The target was a response regulatory domain-containing protein from Chloroflexota.

Target sequence: MSEGLIIDDNRQTADALNQMLGVLGFKSRTAYGSSAAMAVLGTGFTPQFICLDINMPGVDGTEVLAYLRREPRLMNISVIVITSDDQPETRDKVMKLGATAMIIKPATIDSLESALKVSKLMT

Starting nanobody, numbered sequentially along the chain: EVQLVESGGGLVQPGRSLTLSCAASGFKVSDNLMGWYRQAPGKQRELVAAIEMGTILYADSVKGRFTISRDNAKNSIYLQMNSLRPEDTALYYCAAFLEGAKAWYWGQGTQVTVSS

Modelled complex:
Amino acid sequence: MSEGLIIDDNRQTADALNQMLGVLGFKSRTAYGSSAAMAVLGTGFTPQFICLDINMPGVDGTEVLAYLRREPRLMNISVIVITSDDQPETRDKVMKLGATAMIIKPATIDSLESALKVSKLMT
Amino acid sequence: EVQLVESGGGLVQPGRSLTLSCAASGFKVSDNLMGWYRQAPGKQRELVAAIEMGTILYADSVKGRFTISRDNAKNSIYLQMNSLRPEDTALYYCAAFLEGAKAWYWGQGTQVTVSS
């Protein structure tokens, strides 16, 4: 069974996303920060989708997104960006960098469902 | 020029210990994500342990038995492997993800065989 990957250094937020995705029928792995995410991706794991928090302390999450879009194994995977930044400039930037969908924190079952449908992961 | 050279592999009996070493050149181990990965014949490569700054990660299968460490003065990382089991048999790779290059670099690997 394919798994999604959740990248968020805040354990409570990552675990809540995992639970909400489970309610929607998706299995996911959590990576608590960019180091954990990169280490897991180094195994050759190819996630079904990625939920990426771009507001991780000490990490430019848009650089993580740029890496995902350059890596041939990962470049076509749906990426749902989750951010506390609601400025239109942020949405334009992450969508230009290749995000599939964006959610403004806090994520809810409804916002996740909408993002999953846009990403063609749900019908 | 980036190089990663593993050493310390060998044949050991179950329950024994080994220490793997990885000497890095061309970059600082202190500044980058470093990891130990392993691959057994016919299996996918898996994470064993990783270290970056103050963060250390272990695979569930090795927690409590293996310890990753870093020696910045020798520009090296180590993997202390205790209580070895036959299922730990694999080719062990040292790896680095360099932020400046945004690329993975891999050593040639060192073989660990745990057998009676």
């Amino acid at each position: 069974m394919s798994e999604g990957l959740i990248i968020d250094d805040n354990r409570q937020t990552a675990d809540a996303l995992n639970q909400m995705l489970g309610v929607l029928g998706f299995k996911s792995r959590t990576a608590y920060g960019s180091s954990a995410a990169m280490a897991v991706l180094g195994t050759g794991f190819t996630p079904q989708f990625i939920c990426l928090d771009i507001n991780m302390p000490g990490v430019d999450g848009t650089e993580v997104l740029a890496y995902l879009r350059r890596e041939p194994r990962l470049m076509n995977i749906s990426v749902i960006v989750i951010t506390s930044d609601d400025q239109p400039e942020t949405r334009d930037k992450v969508m230009k960098l290749g995000a599939t969908a964006m959610i403004i924190k806090p994520a809810t079952i409804d916002s996740l469902e909408s993002a999953l449908k846009v990403s063609k992961l749900m019908t | 020029e980036v190089q990663l050279v593993e050493s310390g592999g060998g044949l050991v009996q179950p329950g024994r210990s080994l220490t793997l070493s990885c000497a890095a050149s061309g970059f600082k181990v202190s500044d980058n994500l470093m990891g130990w990965y392993r691959q057994a014949p016919g299996k996918q490569r898996e994470l064993v342990a990783a270290i970056e700054m103050g963060t250390i990660l272990y695979a569930d299968s090795v927690k409590g038995r293996f310890t990753i460490s870093r020696d910045n003065a020798k520009n090296s990382i180590y993997l202390q492997m205790n209580s070895l089991r036959p299922e730990d048999t694999a080719l062990y790779y040292c790896a680095a993800f360099l932020e400046g290059a945004k690329a993975w670099y891999w050593g040639q690997g060192t073989q660990v065989t745990v057998s009676s």

All structures here were computed, so every effect on binding is a prediction rather than a measurement.

The first mutant carried F97Y, in CDR3 of the binder. The starting design had no reliable pose, so the partners of F97 were unknown. Predicted affinity was lower. The mutant could not be placed with confidence either, leaving the cost of the added hydroxyl unexplained.

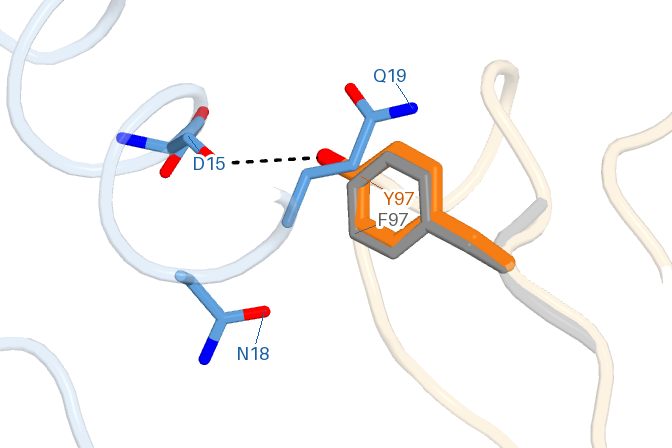
F97Y near target D15, N18 and Q19, with the parent laid onto the mutant's pose; close-ups show the old side chain in gray, the new in orange and target residues in blue. The close-ups each come from a single predicted structure, whose polar contacts are dashed; the description keeps to bonds found in a majority of the models.

L57R put a long, positive side chain in place of a CDR2 leucine whose contacts were equally uncertain. The modelled interaction got weaker, and no dependable pose emerged to show why.

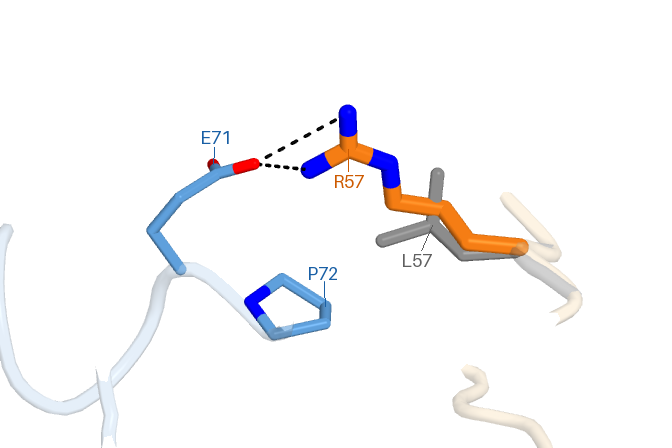
L57R near target E71 and P72, with the parent laid onto the mutant's pose.

L57H exchanged the same leucine for a polar ring. Predicted affinity fell below that of the starting design. The binding mode remained unresolved, so no contact could be blamed.

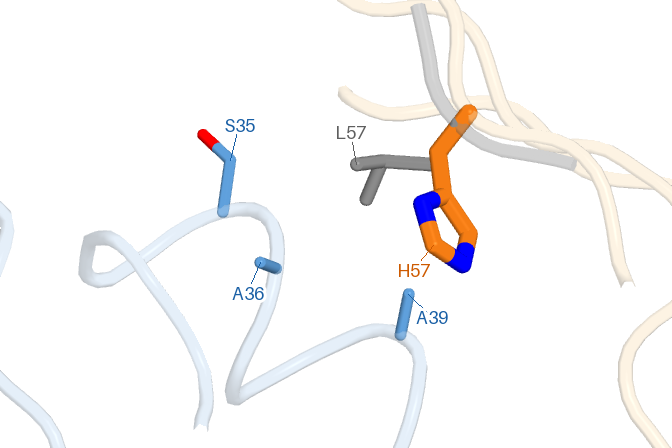
L57H with target S35, A36 and A39.

F97W enlarged the aromatic side chain at binder position 97, still without known partners. This weakened the modelled interaction. The pose was too uncertain to interpret, and the starting design remained the parent.

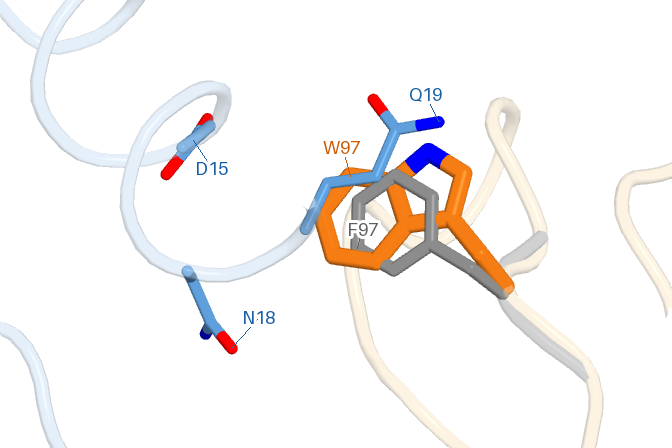
F97W near target D15, N18 and Q19, with the parent laid onto the mutant's pose.

E52D shortened an acidic CDR2 residue, with no assignable contacts, by one methylene. Predicted affinity was higher. The binder now had a defined pose, in which D52 hydrogen-bonded to S35 on a target helix. The shorter, less flexible side chain probably held its carboxylate better for that serine. This mutant became the parent.

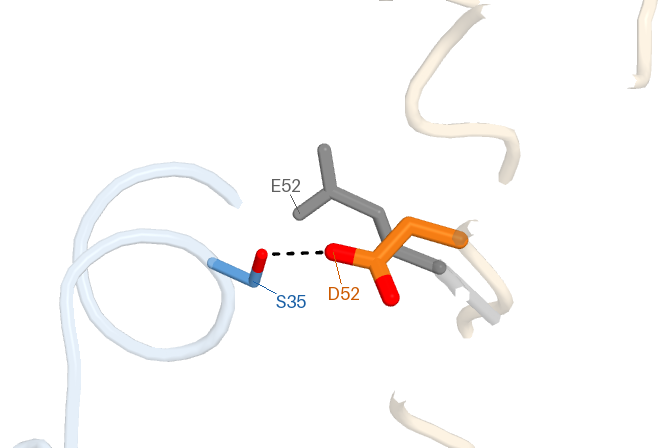
E52D beside target S35.

K102M replaced a CDR3 lysine that formed a salt bridge with target E63 and lay against target R70. The modelled interaction got stronger. M102 rested on target Y67, while binder L33 gained contact with target S35 and binder Y37 with target A39. A flexible nonpolar chain against the tyrosine ring may have been worth more than a surface ion pair. The replacement was carried forward with E52D.

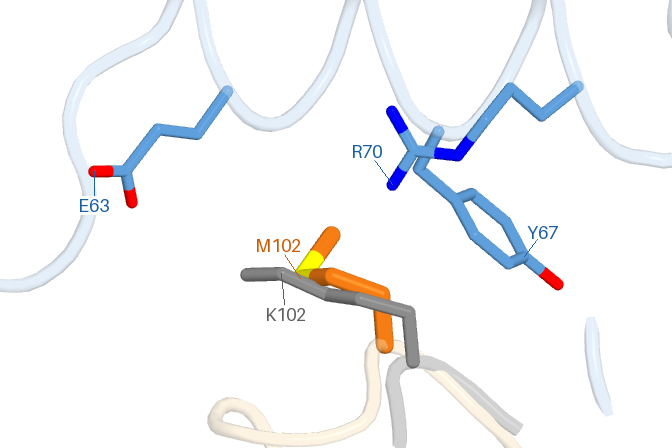
K102M with target E63, Y67 and R70.

In CDR1, K28T changed a lysine that had no consistent contact with the target. Predicted affinity stayed about the same. The threonine found no partner either, suggesting that the position lay outside the interface, and the parent kept K28.

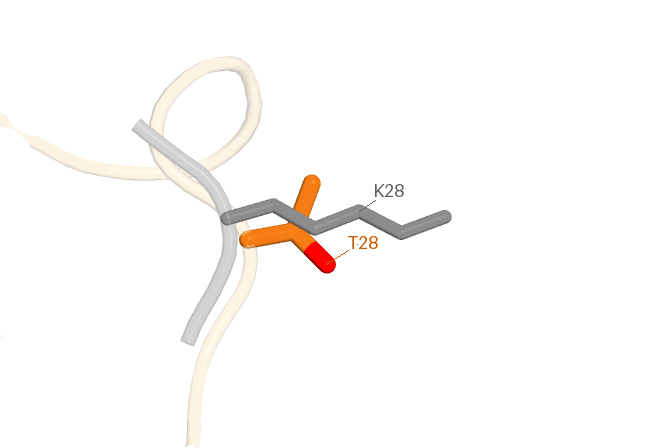
K28T, with no target residue close enough to be drawn.

M102F placed an aromatic ring where the binder's methionine met target Y67. The mutant had lower predicted affinity and lost its well-defined pose. Hydrophobicity alone was apparently insufficient here, and a rigid ring may have been unable to adapt as methionine could.

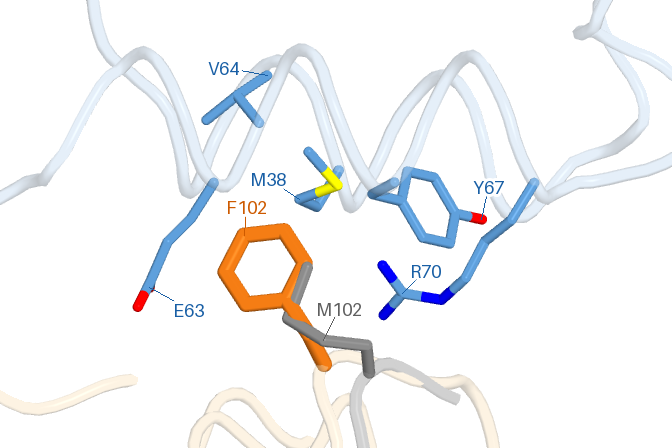
M102F among target M38, E63, V64, Y67 and R70.

L33T altered a CDR1 leucine that sat against target S35 and M38. The modelled interaction became far weaker, and the binder could no longer be placed reliably. Threonine, being shorter and more polar, probably covered the target methionine poorly.

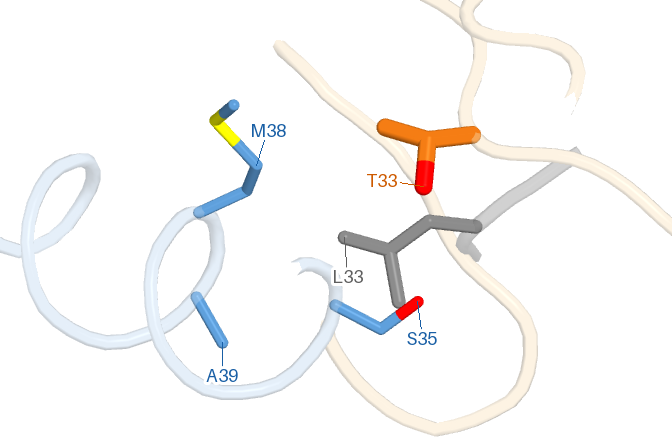
L33T with target S35, M38 and A39.

W104I substituted an aliphatic side chain for the CDR3 tryptophan lying across target M38, A39 and G42. Predicted affinity dropped sharply, with no trustworthy pose remaining. Alanine and glycine leave a shallow patch on a helix, which a broad indole likely covered better than a compact, branched chain.

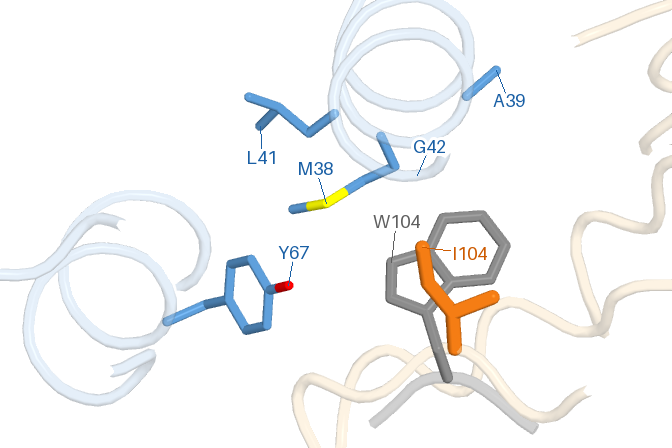
W104I laid onto the parent's pose, with target M38, A39, L41, G42 and Y67.

L57Y introduced a phenol ring where the binder's leucine touched target A36. The result was a much weaker modelled interaction. New contacts could not be assigned, but the space beside that alanine may have been too tight for tyrosine.

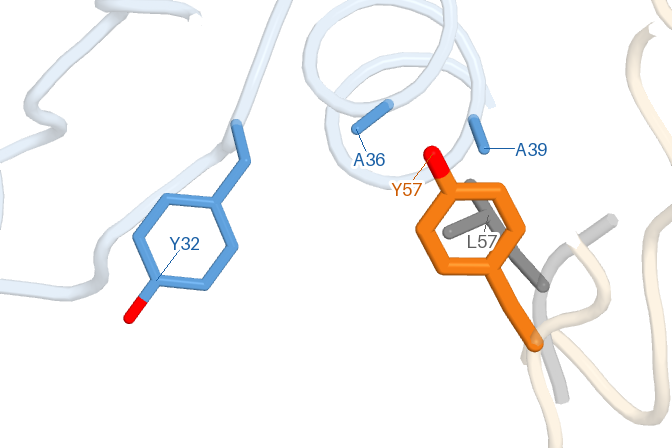
L57Y with target Y32, A36 and A39.

E99W replaced a CDR3 glutamate that had no lasting partner on the target. Predicted affinity was far higher. W99 lay against target S34, S35 and M38 on the helix and reached V59 in a target loop. Binder W104 also gained a hydrogen bond to target Y67, although binder L33 and Y37 lost their packing against target S35 and A39, respectively. The indole probably buried a largely uncharged surface that glutamate had left unused. This mutant became the parent.

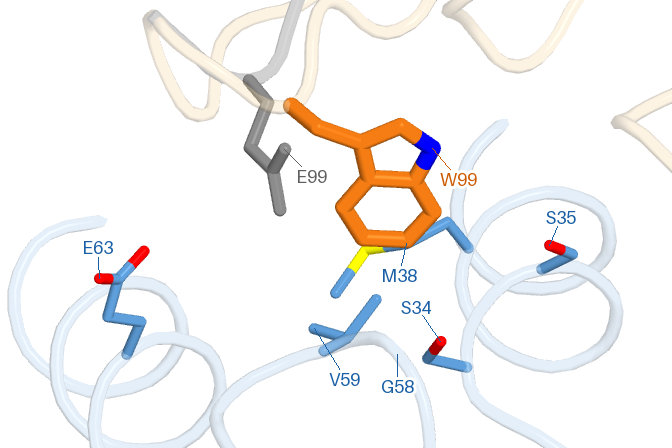
E99W with target S34, S35, M38, G58, V59 and E63.

F97Y was tried again in this parent, where F97 touched target M38 and Y67. The modelled interaction was essentially unchanged, and Y97 kept both partners. Binder M102 gained packing against target R70 but lost its backbone hydrogen bond to that residue and its contact with target E63. Binder W104 gained packing against target Y67, while binder W99 lost target S35. These shifts seemed to cancel, so the hydroxyl's earlier cost may have depended on the surrounding design. F97 was retained.

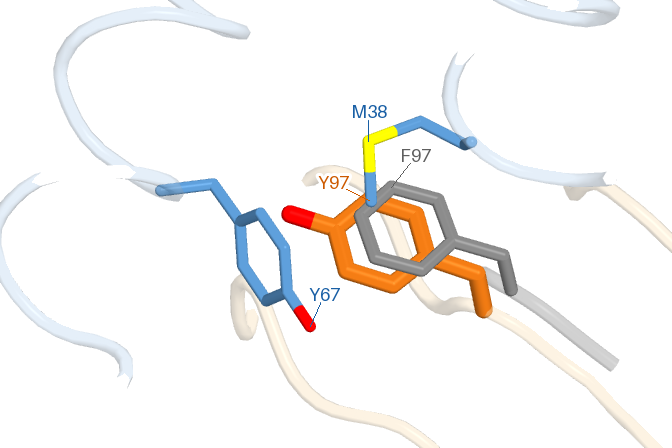
F97Y with target M38 and Y67.

F97R brought a positive charge to the site where the binder's phenyl ring met target M38 and Y67. Predicted affinity was far lower, and the pose became uncertain. Burying a guanidinium group against these uncharged side chains was probably costly.

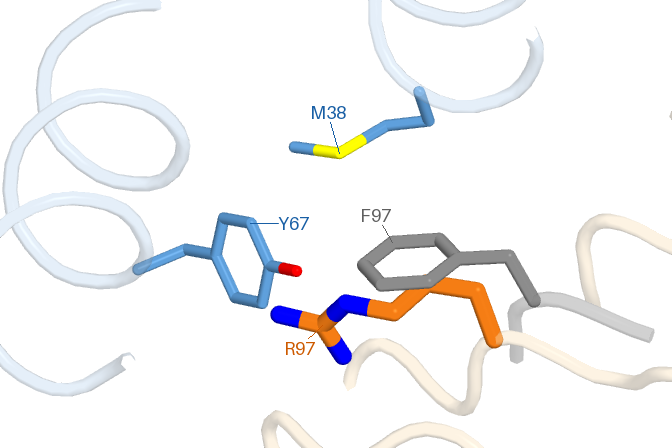
F97R with target M38 and Y67.

W99F reduced the binder ring system that spanned target S34, S35, M38 and V59. The modelled interaction weakened. F99 reached only S35 and V59 of those four, and binder W106 lost target G42, though binder L33 regained target S35. A single ring seemed too small to cover the whole patch.

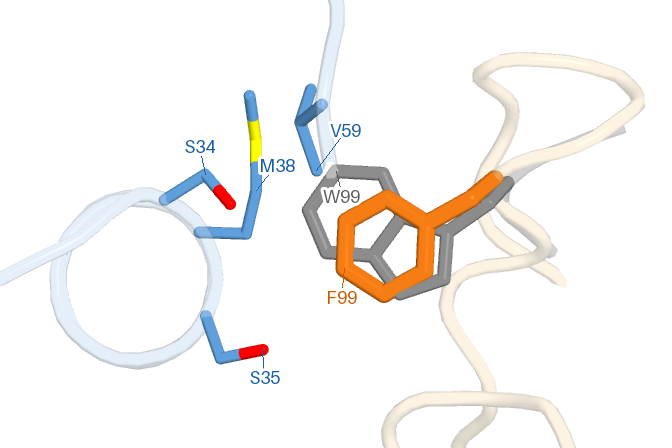
W99F with target S34, S35, M38 and V59.

W104T replaced the binder tryptophan that now contacted target M38 and G42 and hydrogen-bonded to target Y67. A large fall in predicted affinity followed. T104 made no persistent contact, and binder M102 lost target E63, while binder L33 picked up target S35. As with isoleucine, the likely problem was the missing reach and flat surface of the indole.

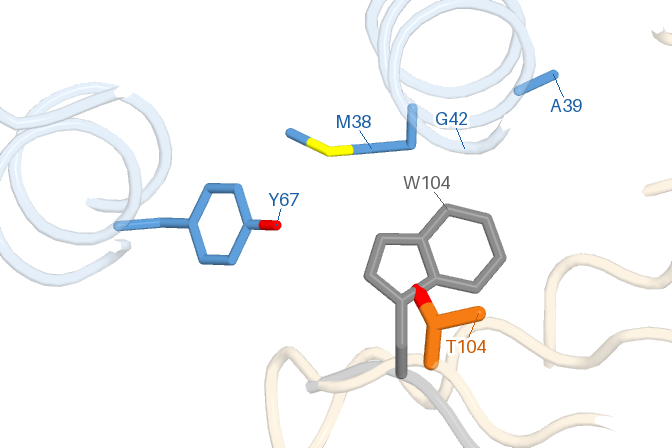
W104T with target M38, A39, G42 and Y67.

L33V shortened the CDR1 leucine, which in this parent lay against target M38 and A39. The modelled interaction got much weaker. V33 touched only target S35, and the hydrogen bond from binder W104 to target Y67 disappeared. Since nonpolar valine and polar threonine both fared badly, leucine's length and shape probably mattered beyond its hydrophobicity.

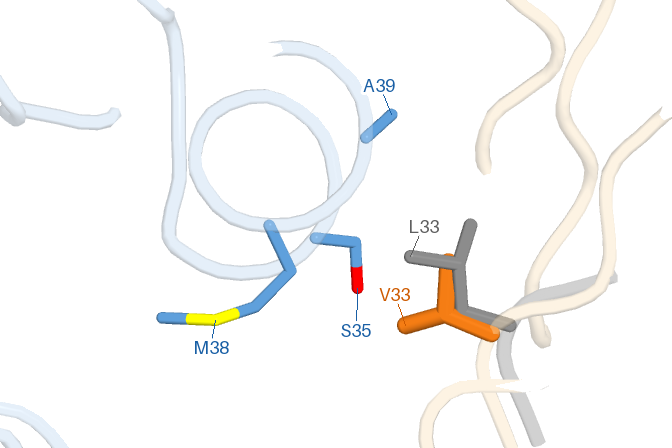
L33V with target S35, M38 and A39.

L57I moved the branch point of the binder side chain resting on target A36. Predicted affinity hardly moved. I57 kept that contact, suggesting that a medium aliphatic residue suited the site where arginine, histidine and tyrosine had not. The parent kept leucine.

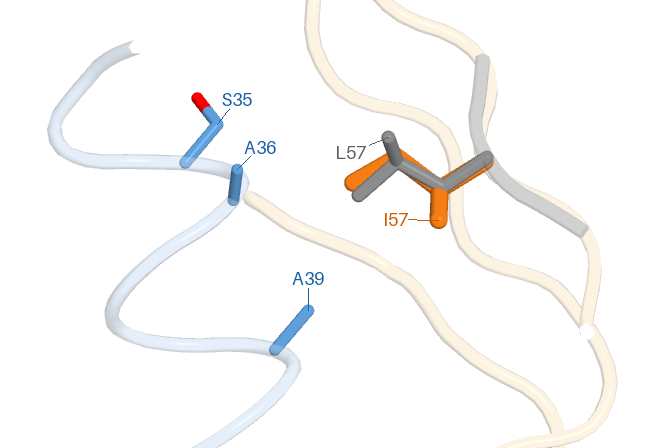
L57I with target S35, A36 and A39.

F97T put a small polar residue in place of the binder ring that contacted target M38 and Y67. This left the modelled interaction far weaker. T97 only grazed target M38, and binder D52 and W106 lost their packing against target S35 and G42, respectively, although binder L33 gained target S35. Removing the ring probably left a gap that loosened the surrounding interface.

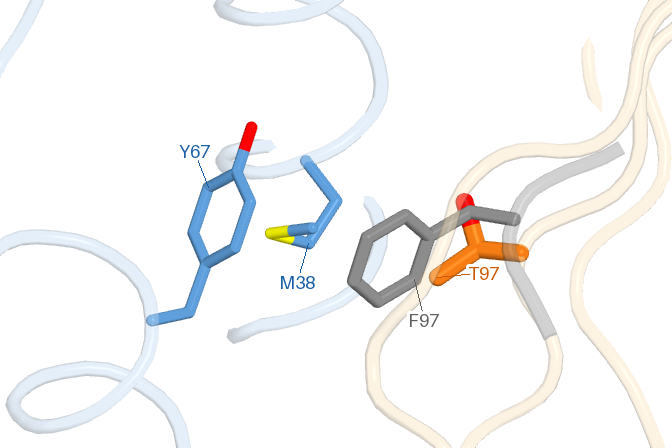
F97T with target M38 and Y67.

The best design was E52D/E99W/K102M, with a confidently modelled interface and far higher predicted affinity than the start.

Final sequence: EVQLVESGGGLVQPGRSLTLSCAASGFKVSDNLMGWYRQAPGKQRELVAAIDMGTILYADSVKGRFTISRDNAKNSIYLQMNSLRPEDTALYYCAAFLWGAMAWYWGQGTQVTVSS

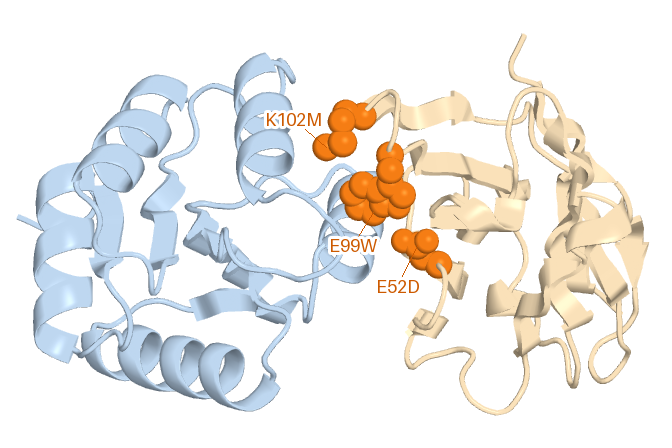
The whole final complex, with the target in pale blue, the binder in pale orange and the side chains that differ from the start as orange spheres.

The predictions favored a binder that covered the target helix from S34 to T43, along with nearby V59 and Y67, mainly with aromatic and aliphatic side chains. Target M38 was central, touched by binder L33, F97, W99 and W104. The preferred binder residues were tryptophan at 99 and 104, leucine at 33, and phenylalanine at 97, where tyrosine was comparable only in the final parent.

Around that core, the models preferred a short acid at binder position 52 for target S35, leucine or isoleucine at 57 for target A36, and flexible methionine at 102 for target Y67. Binder framework residues Y37, R45, L47 and W106 also met the helix, and the backbone of binder A101 hydrogen-bonded to target R70, but these positions were never varied.

The replacements to avoid in the binder, by these predictions, were smaller side chains at 33, 99 or 104; arginine, threonine or possibly tryptophan at 97; a charged or aromatic residue at 57; and phenylalanine or lysine at 102, even though the lysine offered a salt bridge.